# Side-chain swaps in a minibinder for an integrase DNA-binding domain-containing protein

The target is an integrase DNA-binding domain-containing protein from Eubacteriales.

Target sequence: MPKVRKDNKGRNLRPGETQRSDGSYMFVYKLGKKKKYIYDFDLASLRAKEKVLNRDSDDGIRTQEAMKITLNDMFKVLMDTKIQLKASTRANYEYLWNNYVKDEPFANIPLPNIRKSDILTFYTKLLKKGFAINSLESINNLIHPTLELAVDDDYIRKNPSKGVYRSLKTEGAGAPPKKRIALTMTQQKNFLRFISKSPMYSTGCLSWSCCSVQECVLRNVLA

Starting minibinder sequence: SKLEKAYDALKEMFMELDKAYKKQMKKYEKEGDEKKMIKLEKEHFNYFMMYMKIMQILEKLIENQ

Co-folded model of the target and the binder:
Amino acid sequence: MPKVRKDNKGRNLRPGETQRSDGSYMFVYKLGKKKKYIYDFDLASLRAKEKVLNRDSDDGIRTQEAMKITLNDMFKVLMDTKIQLKASTRANYEYLWNNYVKDEPFANIPLPNIRKSDILTFYTKLLKKGFAINSLESINNLIHPTLELAVDDDYIRKNPSKGVYRSLKTEGAGAPPKKRIALTMTQQKNFLRFISKSPMYSTGCLSWSCCSVQECVLRNVLA
Amino acid sequence: SKLEKAYDALKEMFMELDKAYKKQMKKYEKEGDEKKMIKLEKEHFNYFMMYMKIMQILEKLIENQ
Repeated sequence: MPKVRKDNKGRNLRPGETQRSDGSYMFVYKLGKKKKYIYDFDLASLRAKEKVLNRDSDDGIRTQEAMKITLNDMFKVLMDTKIQLKASTRANYEYLWNNYVKDEPFANIPLPNIRKSDILTFYTKLLKKGFAINSLESINNLIHPTLELAVDDDYIRKNPSKGVYRSLKTEGAGAPPKKRIALTMTQQKNFLRFISKSPMYSTGCLSWSCCSVQECVLRNVLA
Repeated sequence: SKLEKAYDALKEMFMELDKAYKKQMKKYEKEGDEKKMIKLEKEHFNYFMMYMKIMQILEKLIENQ
């Protein structure tokens, strides 16, 4: 028998939909073996929730939650998971993010809205300012893992930063710098020259402390 | 240790440098001197990269002493 259940306004209710005694609407569904319920006082609004719920359930993607989470929020989550970081490394990562990424438009929009072109545009902007391609590696090493965590946590389907840095580096034809425990004499000389020649850095920093730091670096890092 | 004293001194030096950098950037912004702002930003970024490498090296040396 094709009996159609109706609400108090005569509208047909779909399978799983019920109007409660207070006039609100309920939709029951299963997530695994558990029954779950959603509610709304408006039938059209409930059905909008049903549509999103069915898509997210089928794909395993938490799109509705992800629309409330920005890249900046996700970076905080990533940093909270890195309990093994040395204090200096943690402080350095947070400094880089806060000074170069945090205020960018793409860092302040919902995760699902971040596009590969947003990240490409950001990196290209830094290159046009004269940043070296290898210097961007330190920033990419924060953005890419942050977005990988968003994928791993099912907030987004794909990592929009995948391949972006690599493609820019290939076009720039640079070999990755080798990490060394000790600074080269050239690096040490450039560091000291940079500090000494900058009027702001000379005035603000070097007048009282730089000589003792230079001596310690020379004795313990370069020797 | 002398390594720990050097680590702390370098950290303090960078904190003071960063304050001076931000003050100077605000000054250039008020003057509308975009060319000097871009140059200073690039220089400070390079300084931070060198600072970060030195701090990582010092931290490893302290860990291994």

All structures and binding outcomes here are computed predictions, not experimental measurements.

Trial 1. The binder swaps L17F/I38T were predicted to destabilize the complex relative to the starting design, which was retained. On the binder's first helix, L17 had rested against the target's Y201, and the larger phenylalanine also reached target I195. On the second helix, threonine kept the contact that I38 had made with target K129. The contacts did not explain the setback, and neither swap could be blamed alone.

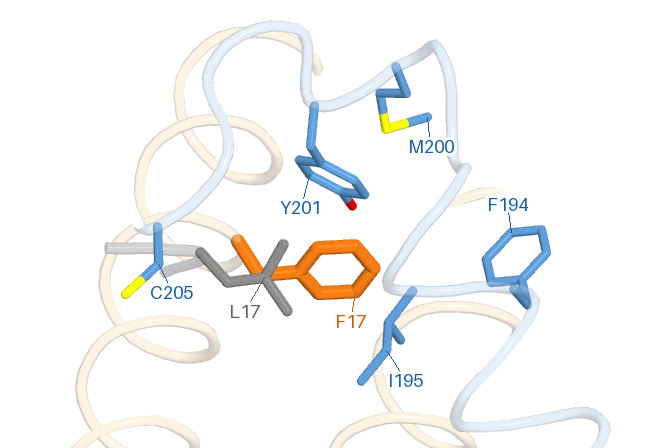
L17F near target I195, M200 and Y201, with the old side chain in gray, the new one in orange and target residues in blue. The close-ups each come from a single predicted structure, whose polar contacts are dashed; only those that persist from model to model count as bonds in the text.

Trial 2. M49L, on the second helix, was predicted to stabilize the complex greatly and became the best design so far. Methionine had lain against target S138, whereas leucine lay against S135, about a helical turn away. The binder repositioned, bringing its M13 against target I195 and losing some contacts with target S88. Leucine is shorter, branched and less flexible than methionine, so it may have seated this helix more snugly.

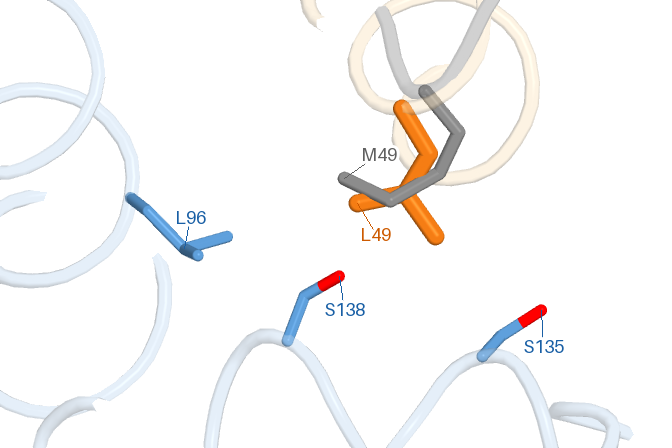
M49L beside target L96, S135 and S138.

Trial 3. With M13N/L40Y, the complex was predicted to be strongly destabilized, and the pair was dropped. Binder M13 had contacted target I195 and Y201, but in the altered pose asparagine met M200 instead. Neither residue at binder position 40 touched the target consistently. Replacing a nonpolar side chain with a short amide beside a hydrophobic patch was a plausible cause, although the tyrosine may have contributed.

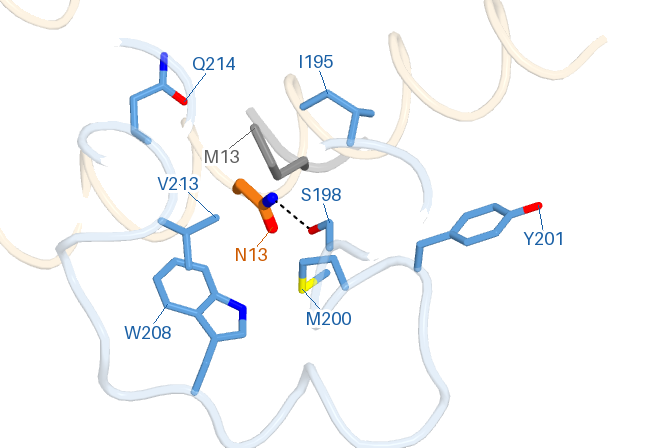
M13N among target residues including I195, M200 and Y201.

Trial 4. L49S was predicted to destabilize the complex severely compared with the best design so far. Serine still touched target S135, and as the binder moved, its N46 gained a hydrogen bond to that residue. Simply reaching S135 was therefore not enough. The small, polar serine probably left unfilled the space that leucine had occupied, and leucine stayed.

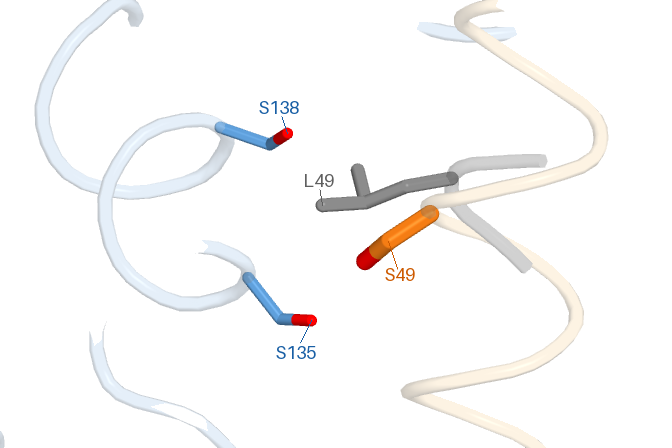
L49S beside target S135 and S138.

Trial 5. The pair L17M/K22M, both on the first helix, was predicted to destabilize the complex and was not kept. Binder L17 had no consistent partner in the best design so far, while methionine reached target I195 and Y201. Binder K22 had grazed target Y95 and N99, and its replacement grazed only N99. As in trial 1, added contact at position 17 brought no net benefit, though a second swap again obscured the cause.

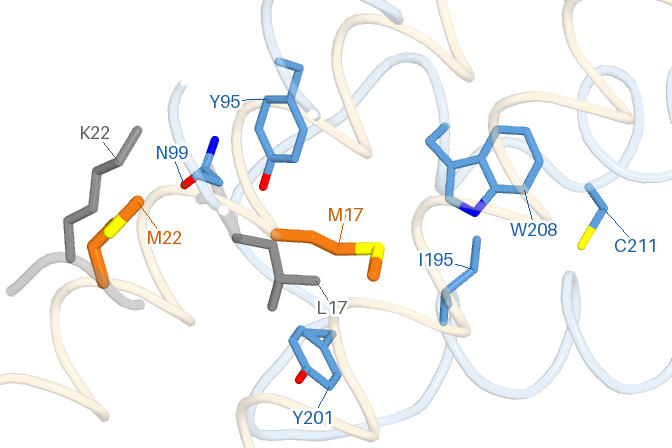
L17M and K22M with target Y95, N99, I195 and Y201.

Trial 6. A large destabilization was predicted for L10V/F45L, so both swaps were discarded. Binder F45 had nestled among target L96, Y100, F131, S135 and I139. Leucine preserved the backbone hydrogen bond to Y100 and the contacts with Y100 and F131, but lost the rest. Binder position 10 traded a glancing contact with target I195 for a firmer one with V213. Poorer filling of the largely hydrophobic pocket around position 45 seemed the likelier cause.

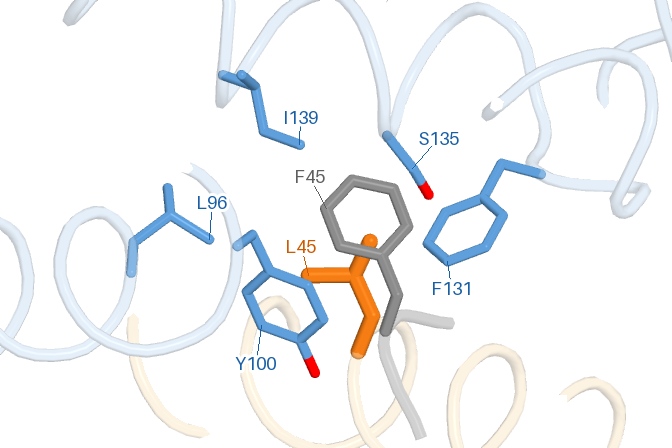
F45L among target L96, Y100, F131, S135 and I139.

Trial 7. L17D was predicted to leave the stability of the complex about the same and was not adopted. Leucine had made no consistent contact, and aspartate only brushed target K197, while binder M13 slipped away from target I195. Tolerance of so drastic a change, from nonpolar to charged, suggested that position 17 contributed little in this design.

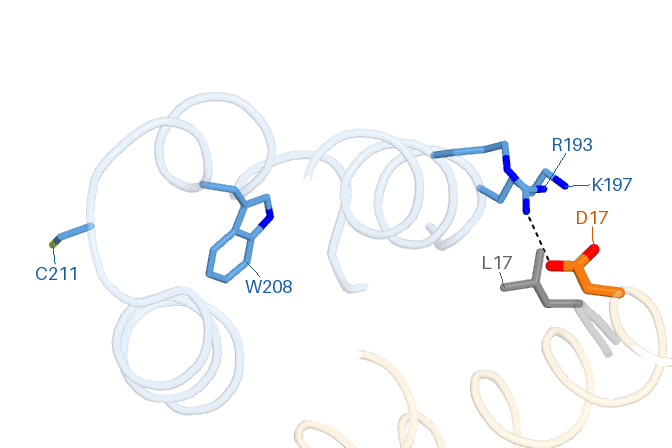
L17D near target R193, K197, W208 and C211.

Trial 8. The swap L49E was predicted to destabilize the complex markedly, leaving the best design so far unchanged. Glutamate kept leucine's contact with target S135 and added both a hydrogen bond to it and a salt bridge to target K178. The binder also shifted, and its Y7 lost a hydrogen bond to target S88. A carboxylate is costly to strip of water, and the new polar bonds may not have repaid that cost.

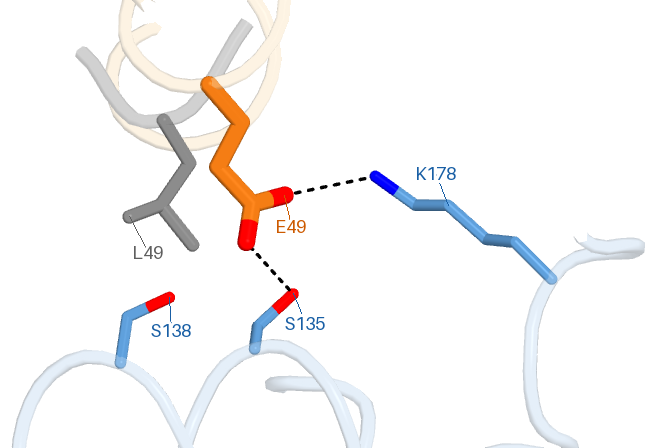
L49E with target S135, S138 and K178.

Trial 9. On its own, F45I was predicted to destabilize the complex greatly, so phenylalanine was retained. Like leucine in trial 6, isoleucine held on to target Y100 and F131 but no longer reached L96, S135 or I139. This single swap showed that hydrophobic character alone did not suffice. The pocket apparently needed the length and broad, flat face of the aromatic ring.

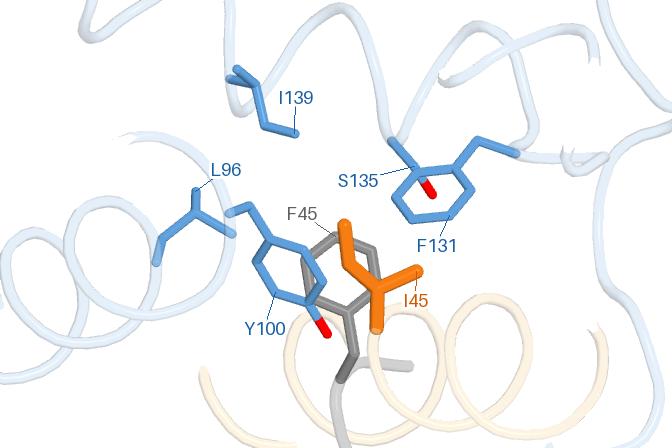
F45I among target L96, Y100, F131, S135 and I139.

Trial 10. For A6I, near the start of the first helix, the prediction was essentially no change in stability, and the swap was set aside. Alanine had lacked a consistent partner, whereas isoleucine lay against target C216 and V217. The binder readjusted and also gained contacts with target M200 and Y201. There was evidently room for a larger side chain, but the added contacts gave no predicted advantage.

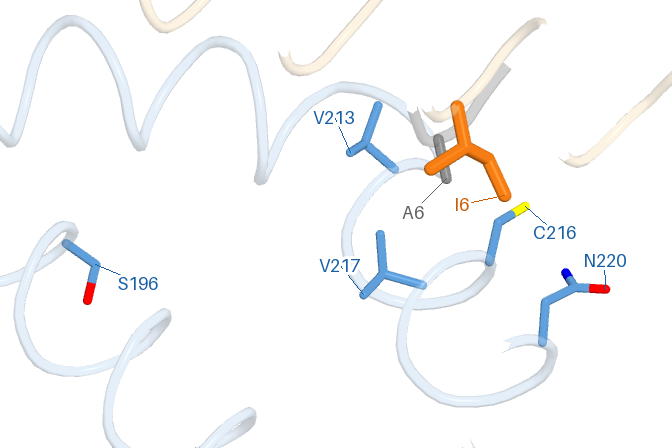
A6I near target V213, C216, V217 and N220.

Trial 11. A20Y was predicted to destabilize the complex substantially and was rejected. The alanine, on the first helix, had made no regular contact with the target, and tyrosine only skimmed the target loop carrying M200 and Y201. The bulky ring may have nudged the binder out of a favorable position, since the pose changed, but the contacts gave no firm explanation.

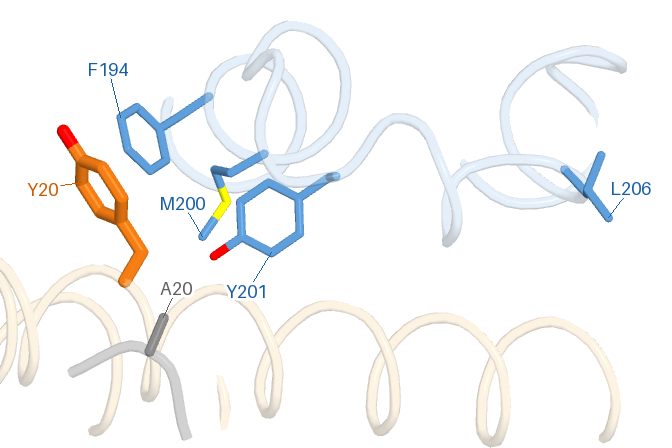
A20Y near target F194, M200, Y201 and L206.

Trial 12. Together, A9Q/Y21S were predicted to destabilize the complex and were not carried forward. Binder A9 had lightly touched target Y201, and glutamine instead brushed S212 and V213. Binder Y21 had no regular partner, and serine came only marginally into contact with target M200 and Y201. Such faint contacts did not account for the result, although serine's low helix propensity could have mattered.

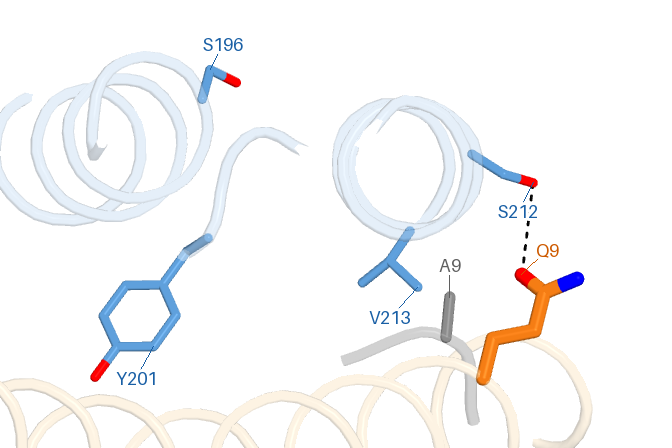
A9Q near target S196, Y201, S212 and V213.

Trial 13. D18W/F48L was predicted to destabilize the complex severely, and the pair was abandoned. Binder D18 had lain against target Y95 and hydrogen-bonded to it, while binder F48 had covered N92, Y95 and L96 on the same target helix. The variant could not be placed reliably, so its new contacts were unknown. Tryptophan removed a carboxylate and leucine removed a ring, and either loss could have undermined the hold around Y95.

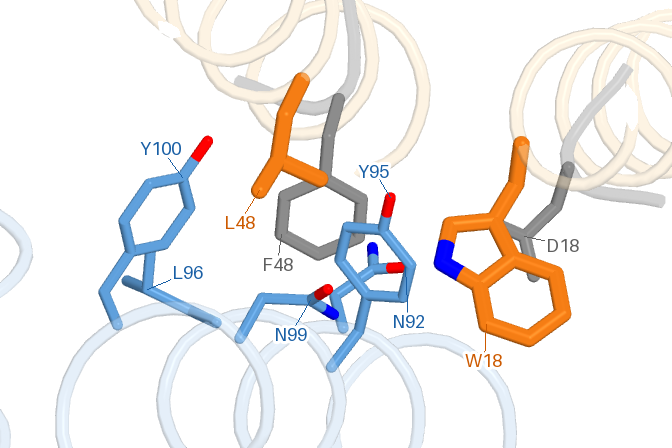
F48L and D18W with target N92, Y95, L96, N99 and Y100.

Trial 14. The combination E41N/L49M was predicted to destabilize the complex strongly, and the best design so far stood. Binder E41 had formed a salt bridge with target K129 and leaned on F131, but the shorter, neutral asparagine only grazed them and Y100. Methionine at 49 gave up target S135 for a faint touch on S138, and binder F45 lost target I139. Because L49M reversed the large gain of trial 2, the salt bridge's own worth remained uncertain.

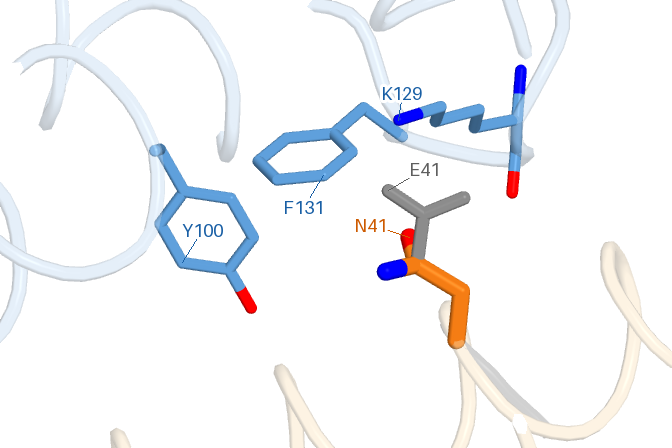
E41N near target Y100, K129 and F131, with the old binder laid onto the new pose.

Trial 15. A6M/M55T was predicted to stabilize the complex and became the best design so far. Methionine at 6 reached target C216, with which alanine had made no lasting contact. On the second helix, M55 had only grazed target N92, whereas threonine hydrogen-bonded to it. The binder also resettled, moving its M13 from target I195 to W208. Since isoleucine had reached C216 without benefit in trial 10, the new hydrogen bond was an appealing explanation, but neither swap was tested alone.

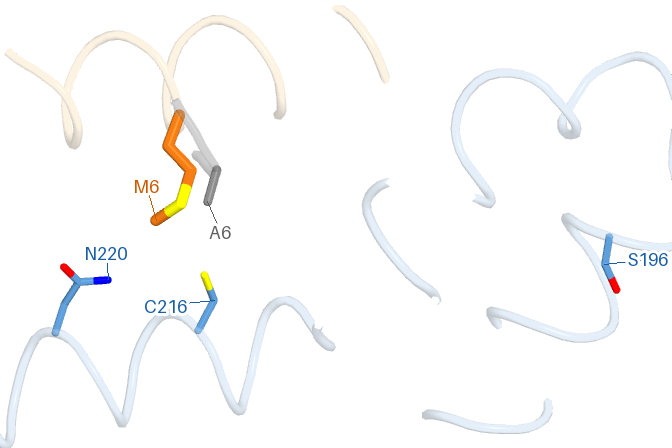
A6M near target S196, C216 and N220.

Trial 16. Further stabilization was predicted for K42V/E59D, and both second-helix swaps were kept. Binder K42 had touched target G130, while valine also met the flanking K129 and F131. Aspartate at 59 retained glutamate's contact with target K86 and its hydrogen bond to S88, though it packed less against that serine. Valine may have fitted the loop better or relieved repulsion from K129, but the two swaps' contributions could not be separated.

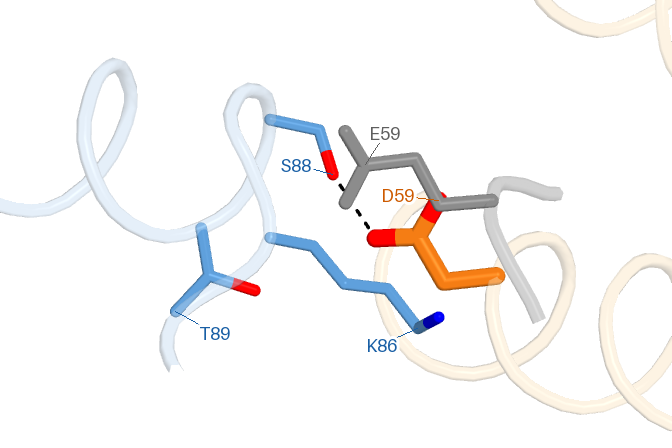
E59D beside target K86, S88 and T89.

Trial 17. E16D, on the first helix, was predicted neither to stabilize nor to destabilize the complex appreciably, and glutamate stayed. Both side chains only brushed target G204, although the binder's placement changed. Shortening an acidic side chain at the margin of the interface apparently mattered little.

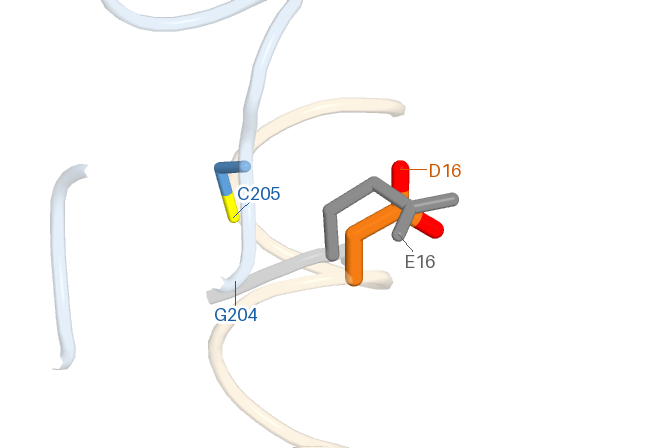
E16D near target G204 and C205.

The best design overall was that of trial 16, carrying A6M/K42V/M49L/M55T/E59D. It was predicted to form a far more stable complex than the starting design, with a confidently modelled interface.

Final sequence: SKLEKMYDALKEMFMELDKAYKKQMKKYEKEGDEKKMIKLEVEHFNYFLMYMKITQILDKLIENQ

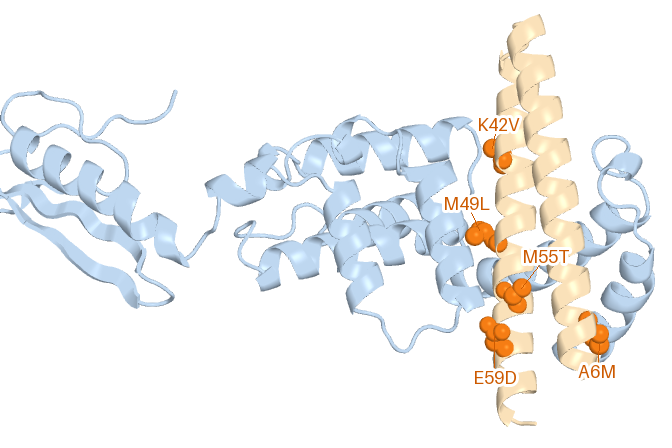
The final complex, with the target in pale blue, the binder in pale orange and the side chains that differ from the start as orange spheres.

The predictions favored, most clearly, two residues on the binder's second helix: phenylalanine at 45, filling the pocket of target L96, Y100, F131, S135 and I139, and leucine at 49, against target S135. Smaller aliphatic side chains at 45 fared poorly, as did serine, glutamate and methionine at 49.

With less certainty, because the evidence came from paired swaps, they favored keeping binder D18 and F48 around target Y95, the acidic E41 opposite target K129, and the nonpolar M13, which ended up against target F191 and F194. The same caution applied to methionine at 6 by target C216, valine at 42 against the target's G130 loop, and short hydrogen-bonding side chains at 55 and 59 for target N92 and S88. Binder positions 16 and 17 tolerated aspartate, whereas a bulky ring at 20 was best avoided. Extra contacts alone, even a salt bridge, did not ensure a more stable predicted complex.